# A helical minibinder against Methanospirillum acylphosphatase

The starting design was a 78-residue minibinder that laid its first helix along an acylphosphatase from Methanospirillum, with some support from its second helix. All structures and binding outcomes described here came from computational prediction, and none was measured experimentally.

Target sequence: MNTNKKKIVIRGSKVHEVGYRVFLLNCALKAGLSGFSASNQISPEYTQIINVCIEGDNDSIKDFEKEIRENWLVKALVDEISTHPYNKRVINIQDFIQLLYIEILNRALHF

Starting binder sequence: SNMTLKELKKLLRIKVRQYRKQLNKLKNALLVLIQAKYDGDEKAIKSASKTYNSISKIVVKLFAQVIKVIIQIKKKEQ

Here is the predicted structure of the unmutated complex.
């Protein structure tokens, strides 16, 4: 069983702060990906970017790509979703879940 | 016991700052653990796991302290 890696770039005027990374994580879990990360980036042109790195068997990757292209996050304004080969290490999905949890906790207490 | 509302709100800000500092340390400890697992370095995994668990206990304790201060503030505001 061969695993593959892809980098998916989501660009739009409103893709940050709309729950997109949690939505993507749920898609990754549903598809059965073994590796997953999603990180926000602002481009020099002030476009919002999400960099998504995935790892899994070919069927899992196909299922993930289908899910994210066919299911729209209502509050997001997406301009483009592109897929690229990726040859670097992809974080284990369970480790990414833990990193995201800590980030959410850091943002949760406002006083 | 009889801190003023103003003093409690100051204490809350201090406790929240301490809590967020420990969360950042927890994140950094997790990143060290993830790298050690990637490297396959069993000694580093054991050390990083111990550090992560130690900071996690501190985070839980600080969270409880923050909640306790919030309860005290709400009691005085009623």
């Amino acid at each position: 069983m061969n695993t593959n890696k892809k980098k998916i770039v989501i660009r739009g005027s409103k893709v940050h702060e709309v729950g997109y990374r949690v939505f993507l994580l749920n898609c990754a879990l549903k598809a059965g990906l073994s590796g997953f990360s999603a990180s926000n980036q602002i481009s020099p042109e002030y476009t919002q970017i999400i960099n998504v790195c995935i790892e899994g068997d070919n069927d899992s990757i196909k299922d993930f790509e289908k899910e994210i292209r066919e299911n729209w996050l209502v509050k997001a304004l997406v301009d483009e979703i592109s897929t690229h080969p990726y040859n670097k290490r992809v974080i284990n999905i369970q480790d990414f879940i833990q990193l995201l949890y800590i980030e959410i906790l850091n943002r949760a207490l406002h006083f | 016991s009889n801190m003023t509302l103003k003093e409690l709100k100051k204490l809350l800000r201090i406790k929240v700052r301490q809590y967020r500092k420990q969360l950042n340390k927890l994140k950094n400890a997790l990143l060290v653990l993830i790298q050690a697992k990637y490297d396959g370095d069993e000694k580093a995994i054991k050390s990083a796991s111990k550090t992560y668990n130690s900071i996690s206990k501190i985070v839980v304790k600080l969270f409880a302290q923050v909640i306790k201060v919030i309860i005290q503030i709400k009691k005085k505001e009623q």

The site was a helical stretch of the target flanked by loops. At one end, the binder's Leu12, Val16 and Ile70 rested against target Phe111. Binder Tyr19 and Phe63 met target Leu109, whose backbone accepted a hydrogen bond from binder Arg20. In the middle, the binder's Leu23, Leu26, Leu30, Leu31 and Ile34 followed the target helix from Asn106 back to Asp95. At the other end, binder Lys37 formed a salt bridge with target Asp95, and binder Tyr38 lay against target Arg89.

Each variant was made from, and compared with, the best design up to that point, called the reference. The starting design was the first reference.

## Leucine 26 to proline and tyrosine 52 to phenylalanine

Changing leucine 26 to proline and tyrosine 52 to phenylalanine gave a variant that underperformed in silico. Leu26 had packed against target Ile102, while Tyr52, on the second helix, had only grazed target Gln98 and Ile102. The variant could not be placed reliably on the target. Proline lacks the amide hydrogen needed within a helix and was a plausible cause, although the loss of the tyrosine hydroxyl was not tested separately.

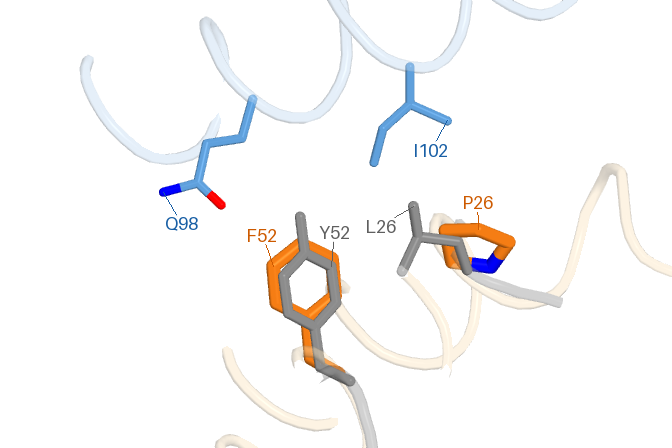
Leucine 26 to proline and tyrosine 52 to phenylalanine near target Gln98 and Ile102, with old side chains in gray, new ones in orange and target residues in blue. The close-ups each come from a single predicted structure, whose polar contacts are dashed; the description keeps to bonds found in a majority of the models.

## Leucine 26 to alanine, lysine 27 to tryptophan and isoleucine 34 to leucine

The variant combining leucine 26 to alanine, lysine 27 to tryptophan and isoleucine 34 to leucine was expected to be a much weaker binder. In the reference, Leu26 covered target Ile102, Lys27 brushed target Leu99 and Ile102, and Ile34 sat on target Asp95 and Leu99. No dependable binding mode emerged afterward. Lost nonpolar surface, added bulk and altered branching could each have spoiled the fit.

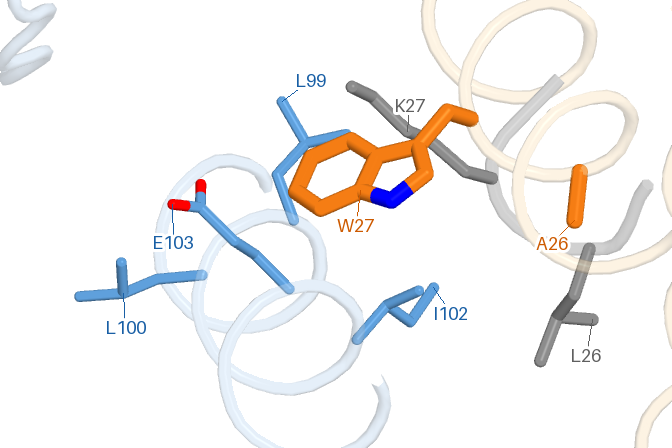
Lysine 27 to tryptophan and leucine 26 to alanine, beside target Leu99, Leu100, Ile102 and Glu103.

## Tyrosine 38 to phenylalanine

With tyrosine 38 changed to phenylalanine, the design outperformed the reference in silico. The tyrosine had packed only against target Arg89, whereas the phenylalanine also reached Val90 and Ile91 in the same loop. Removing the hydroxyl probably let the ring settle against these nonpolar residues without the cost of taking a polar group out of water. This variant became the reference.

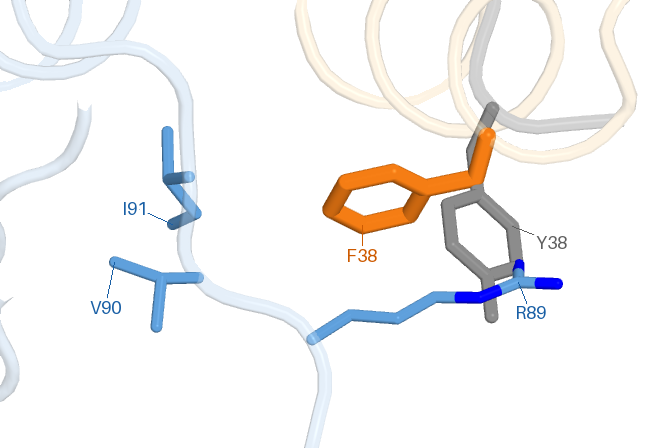
Tyrosine 38 to phenylalanine, beside target Arg89, Val90 and Ile91.

## Lysine 74 to alanine

Substituting lysine 74 with alanine left predicted binding essentially unchanged. Neither side chain made lasting contact with the target from this position late in the second helix, so the charge apparently mattered little. The reference kept its lysine.

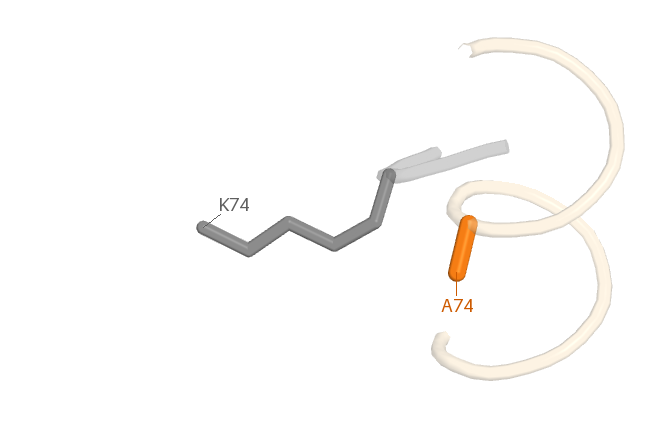
Lysine 74 to alanine, with no target residue near enough to be drawn.

## Isoleucine 34 to leucine

On its own, isoleucine 34 to leucine underperformed severely in silico. Ile34 had fitted against target Asp95 and Leu99, but with leucine the binder's placement became uncertain. The two residues are isomers, with isoleucine branching one carbon nearer the backbone, so this spot seemed to need a particular shape as well as hydrophobicity. The substitution might have been enough to account for the earlier triple variant that contained it.

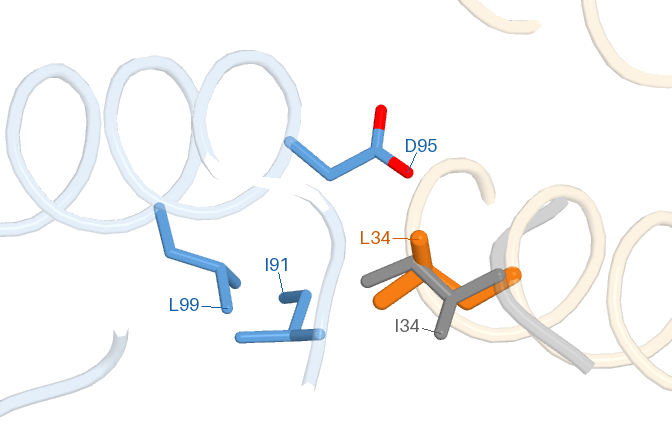
Isoleucine 34 to leucine, beside target Ile91, Asp95 and Leu99.

## Valine 16 to alanine and glutamine 35 to glutamate

A stronger binder was expected from valine 16 to alanine together with glutamine 35 to glutamate. Ala16 still packed against target Phe111 despite its smaller size. Gln35 had lacked a regular partner, whereas Glu35 formed a salt bridge with target Arg89. Charge pairing offered a reasonable explanation, but neither substitution was tested alone. Both passed into the new reference.

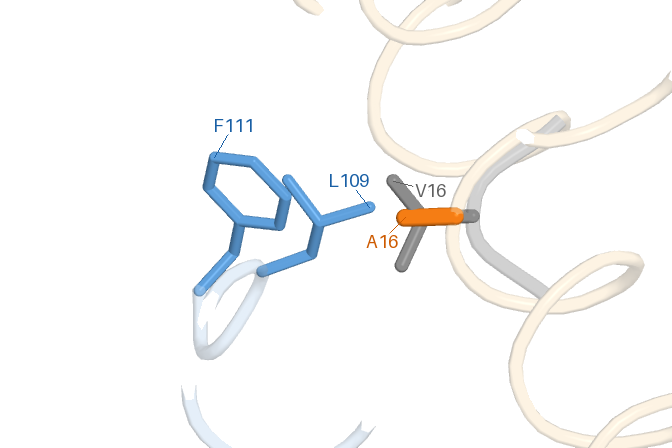
Valine 16 to alanine, beside target Leu109 and Phe111.

## Leucine 23 to phenylalanine and leucine 26 to glutamine

Pairing leucine 23 to phenylalanine with leucine 26 to glutamine produced what was expected to be a far weaker binder. Leu23 had rested on target Leu105 and Asn106, and Leu26 on target Ile102. The prediction no longer settled on a credible complex. A rigid ring and a polar amide, one helical turn apart, may have been hard to accommodate in the center of the interface.

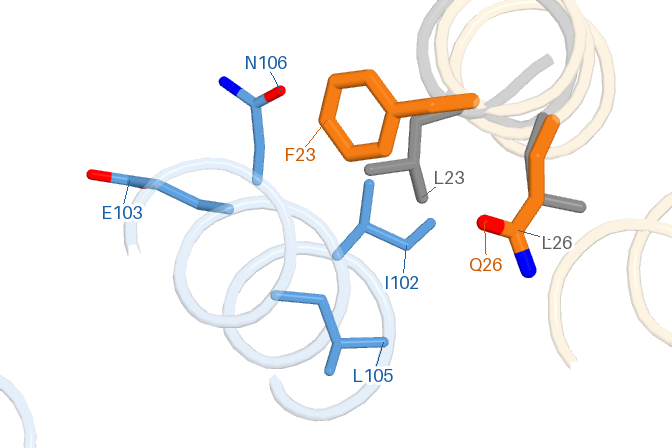
Leucine 23 to phenylalanine and leucine 26 to glutamine, beside target Ile102, Glu103, Leu105 and Asn106.

## Tyrosine 19 to glutamate, lysine 43 to glutamate and isoleucine 71 to lysine

The combination of tyrosine 19 to glutamate, lysine 43 to glutamate and isoleucine 71 to lysine outperformed the reference by a wide margin in silico. Glu19 packed against target Leu109 as the tyrosine had, presumably through its methylene groups. Positions 43 and 71 made no sustained target contact before or after.

The surroundings also shifted. Binder Arg13 gained contact with target Phe111, Ala16 reached target Leu109, and Arg20 added a backbone hydrogen bond with target Asn106. Meanwhile, the second helix's Phe63 and Val66 left target Leu109. Removing the large ring may have let the first helix seat more closely, although the other two substitutions could have contributed. All three were carried forward.

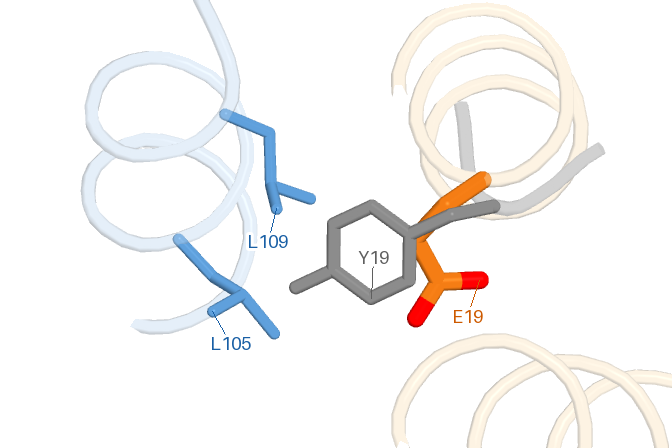
Tyrosine 19 to glutamate, beside target Leu105 and Leu109.

## Glutamine 22 to threonine, leucine 23 to phenylalanine and phenylalanine 63 to leucine

This variant carried glutamine 22 to threonine, leucine 23 to phenylalanine and phenylalanine 63 to leucine, and it underperformed in silico. Position 22 stayed out of the interface, and Leu63 lost the faint touch that Phe63 had made on target Leu105. Phe23 kept the leucine's contacts with target Ile102, Leu105 and Asn106 and added Leu109. However, binder Arg20 lost its backbone hydrogen bond with target Asn106, suggesting that the wider packing came at a price.

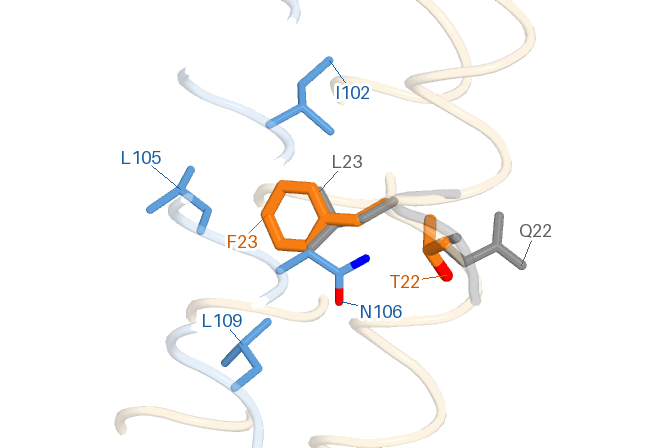
Leucine 23 to phenylalanine and glutamine 22 to threonine, beside target Ile102, Leu105, Asn106 and Leu109.

## Leucine 23 to phenylalanine

Tested alone, leucine 23 to phenylalanine was expected to give a much weaker binder. The ring again extended to target Leu109, and the backbone hydrogen bond between binder Arg20 and target Asn106 again disappeared. The larger side chain probably nudged the helix out of its preferred position. The contacts did not explain why the penalty exceeded that of the preceding triple variant.

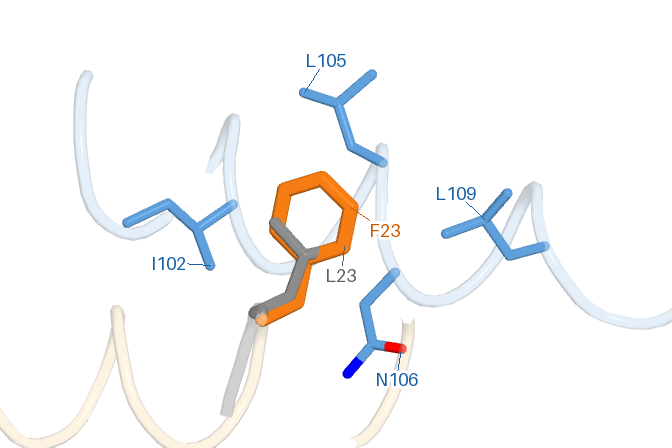
Leucine 23 to phenylalanine, beside target Ile102, Leu105, Asn106 and Leu109.

## Asparagine 24 to tryptophan

Asparagine 24 to tryptophan performed on a par with the reference in silico and was not adopted. Asn24 had hydrogen bonded to target Asn106, while the tryptophan found no stable partner. This bond appeared dispensable, perhaps because water could satisfy the polar groups about as well.

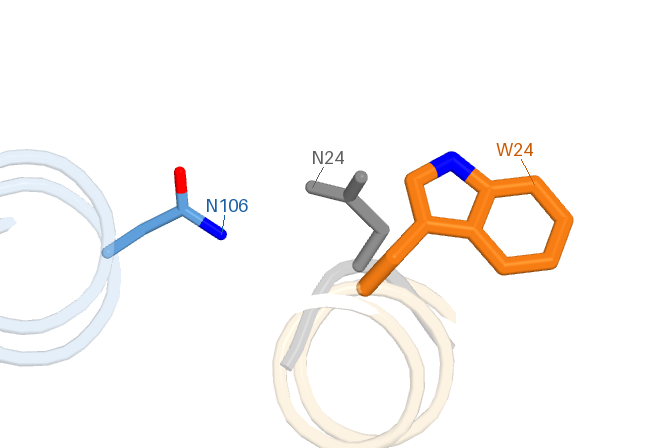
Asparagine 24 to tryptophan, beside target Asn106.

## Leucine 23 to phenylalanine and leucine 26 to glutamine in the Glu19 background

Applied to the newer reference, leucine 23 to phenylalanine with leucine 26 to glutamine underperformed in silico. This time the complex remained defined, with Gln26 against target Ile102 and Phe23 reaching target Leu109. Binder Phe63 returned to Leu109, while Arg13 left target Phe111, Ala16 left Leu109, and Arg20 lost its backbone hydrogen bond with target Asn106. The first helix thus seemed to lose its closer seating. Since Phe23 alone had fared worse still, the glutamine could not be assigned a penalty of its own.

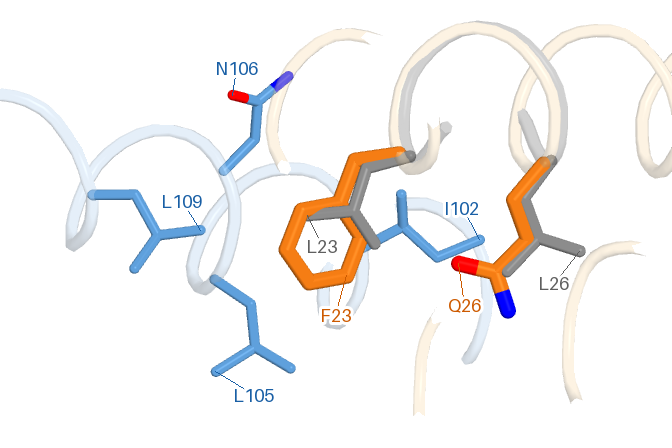
Leucine 23 to phenylalanine and leucine 26 to glutamine, beside target Ile102, Leu105, Asn106 and Leu109.

## Leucine 26 to proline

A weaker binder was expected when leucine 26 to proline was the only substitution. Proline made just glancing contact with target Ile102, which binder Lys27 now packed against, and binder Phe63 regained target Leu109. Arg20 lost its backbone hydrogen bond with target Asn106, Asn24 lost its bond to the same residue, and Leu31 came away from target Leu99. Losses on both sides of the proline were consistent with a distorted helix.

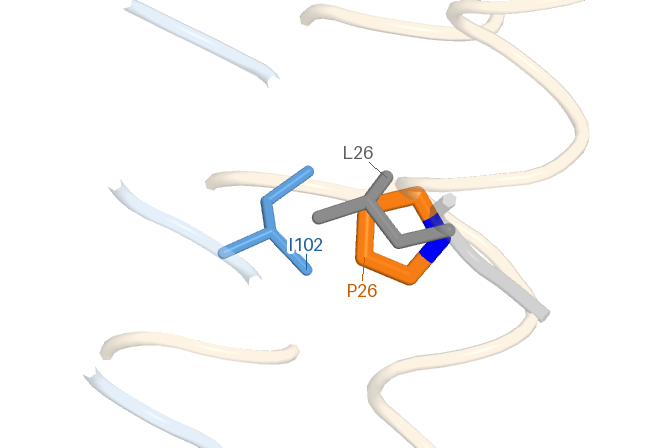
Leucine 26 to proline, beside target Ile102.

## Glutamate 19 to tyrosine, lysine 74 to alanine and lysine 75 to alanine

Changing glutamate 19 to tyrosine, with lysine 74 to alanine and lysine 75 to alanine, made the design underperform badly in silico. Tyr19 still packed against target Leu109, and positions 74 and 75 remained clear of the target. Binder Phe63 met target Leu109 and Val66 met target Phe111, but the contacts of Arg13, Ala16 and Arg20 that had arrived with Glu19 vanished. This mirror image strengthened the inference that position 19 governed the seating, although the substitution was again not isolated.

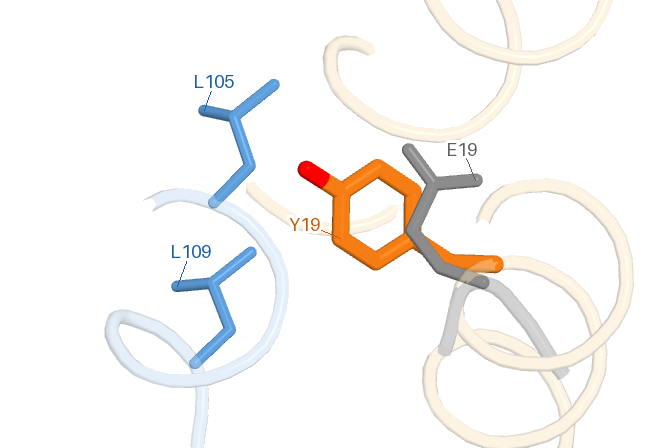
Glutamate 19 to tyrosine, beside target Leu105 and Leu109.

## Leucine 12 to phenylalanine and phenylalanine 38 to tyrosine

The variant with leucine 12 to phenylalanine and phenylalanine 38 to tyrosine was expected to be a substantially weaker binder. Phe12 stayed on target Phe111, but binder Arg13 and Ala16 lost contact with that ring, possibly through crowding. Arg20 also lost its backbone hydrogen bond with target Asn106. At the opposite end, Tyr38 kept target Arg89 but gave up Val90, in line with the earlier preference for phenylalanine. Either end could have contributed to the decline.

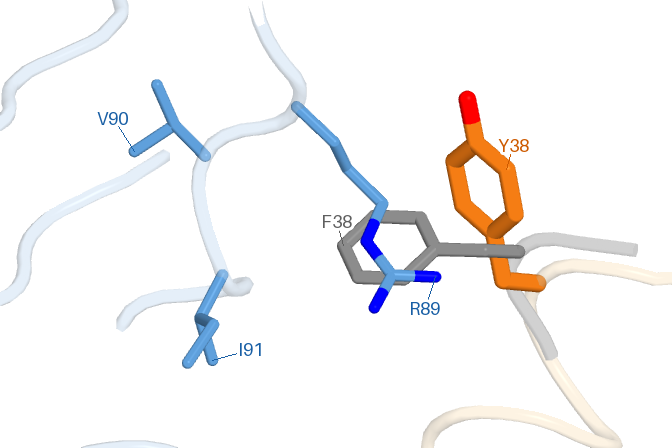
Phenylalanine 38 to tyrosine, beside target Arg89, Val90 and Ile91.

## Glutamate 19 to glycine, arginine 20 to asparagine and phenylalanine 38 to serine

Together, glutamate 19 to glycine, arginine 20 to asparagine and phenylalanine 38 to serine underperformed heavily in silico. Glu19 had touched target Leu109, and Phe38 had covered target Arg89 and Val90. Arg20 had lain along target Asn106, Leu109 and His110, hydrogen bonding with the first two. The variant had no trustworthy docked position. Shortening these side chains probably removed support at both ends of the site, and glycine may also have loosened the helix.

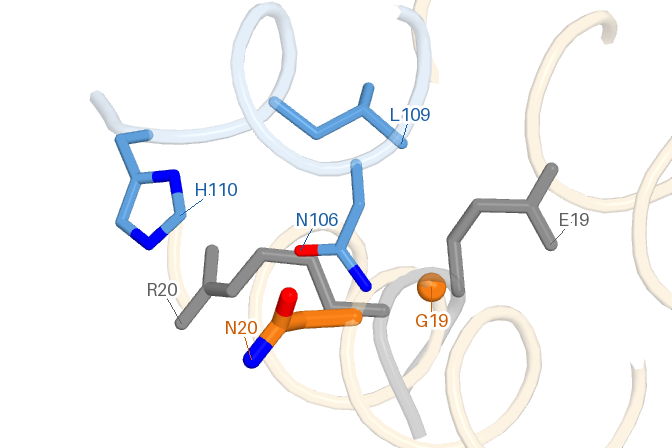
Arginine 20 to asparagine and glutamate 19 to glycine, with the variant overlaid on the earlier design's pose beside target Asn106, Leu109 and His110.

## The resulting design

The best design overall carried Ala16, Glu19, Glu35, Phe38, Glu43 and Lys71. It was expected to be a far stronger binder than the starting design, and its interface was predicted with confidence.

Final binder sequence: SNMTLKELKKLLRIKARQERKQLNKLKNALLVLIEAKFDGDEEAIKSASKTYNSISKIVVKLFAQVIKVIKQIKKKEQ

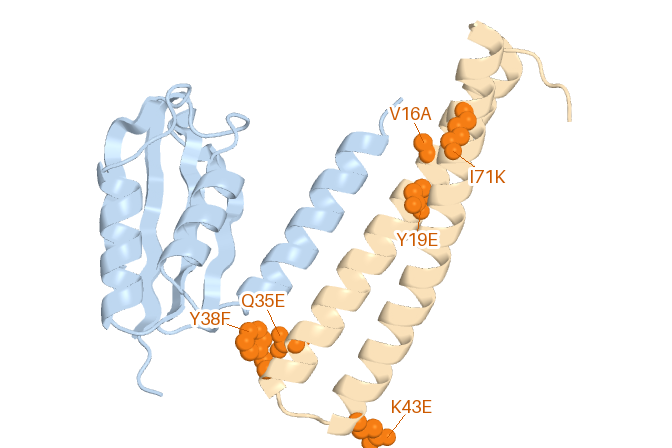
The whole final complex, with the target in pale blue, the binder in pale orange and side chains that differ from the start as orange spheres.

## What the predictions favored for this target

The predictions favored an unbroken helix with closely fitted aliphatic side chains in the middle. Binder Leu23 and Leu26 covered the patch around target Ile102, while Leu30, Leu31 and Ile34 gathered around target Leu99. Phenylalanine at 23, proline at 26 and leucine at 34 were each unfavorable alone.

Near target Arg89, the preferred binder offered a nonpolar ring without a hydroxyl at 38 and salt bridges from Glu35 and Asp39. Nearby, binder Lys37 paired with target Asp95 and Tyr52 hydrogen bonded to target Gln98.

Around target Leu109 and Phe111, the favored arrangement used Leu12, Arg13, a small residue at 16, glutamate in place of tyrosine at 19, and a long, hydrogen-bonding Arg20, though these preferences rested on combined substitutions or on contacts alone. Positions 24 and 74 tolerated the changes tried. Above all, the predictions argued against added bulk that gained a local contact but appeared to unseat the first helix.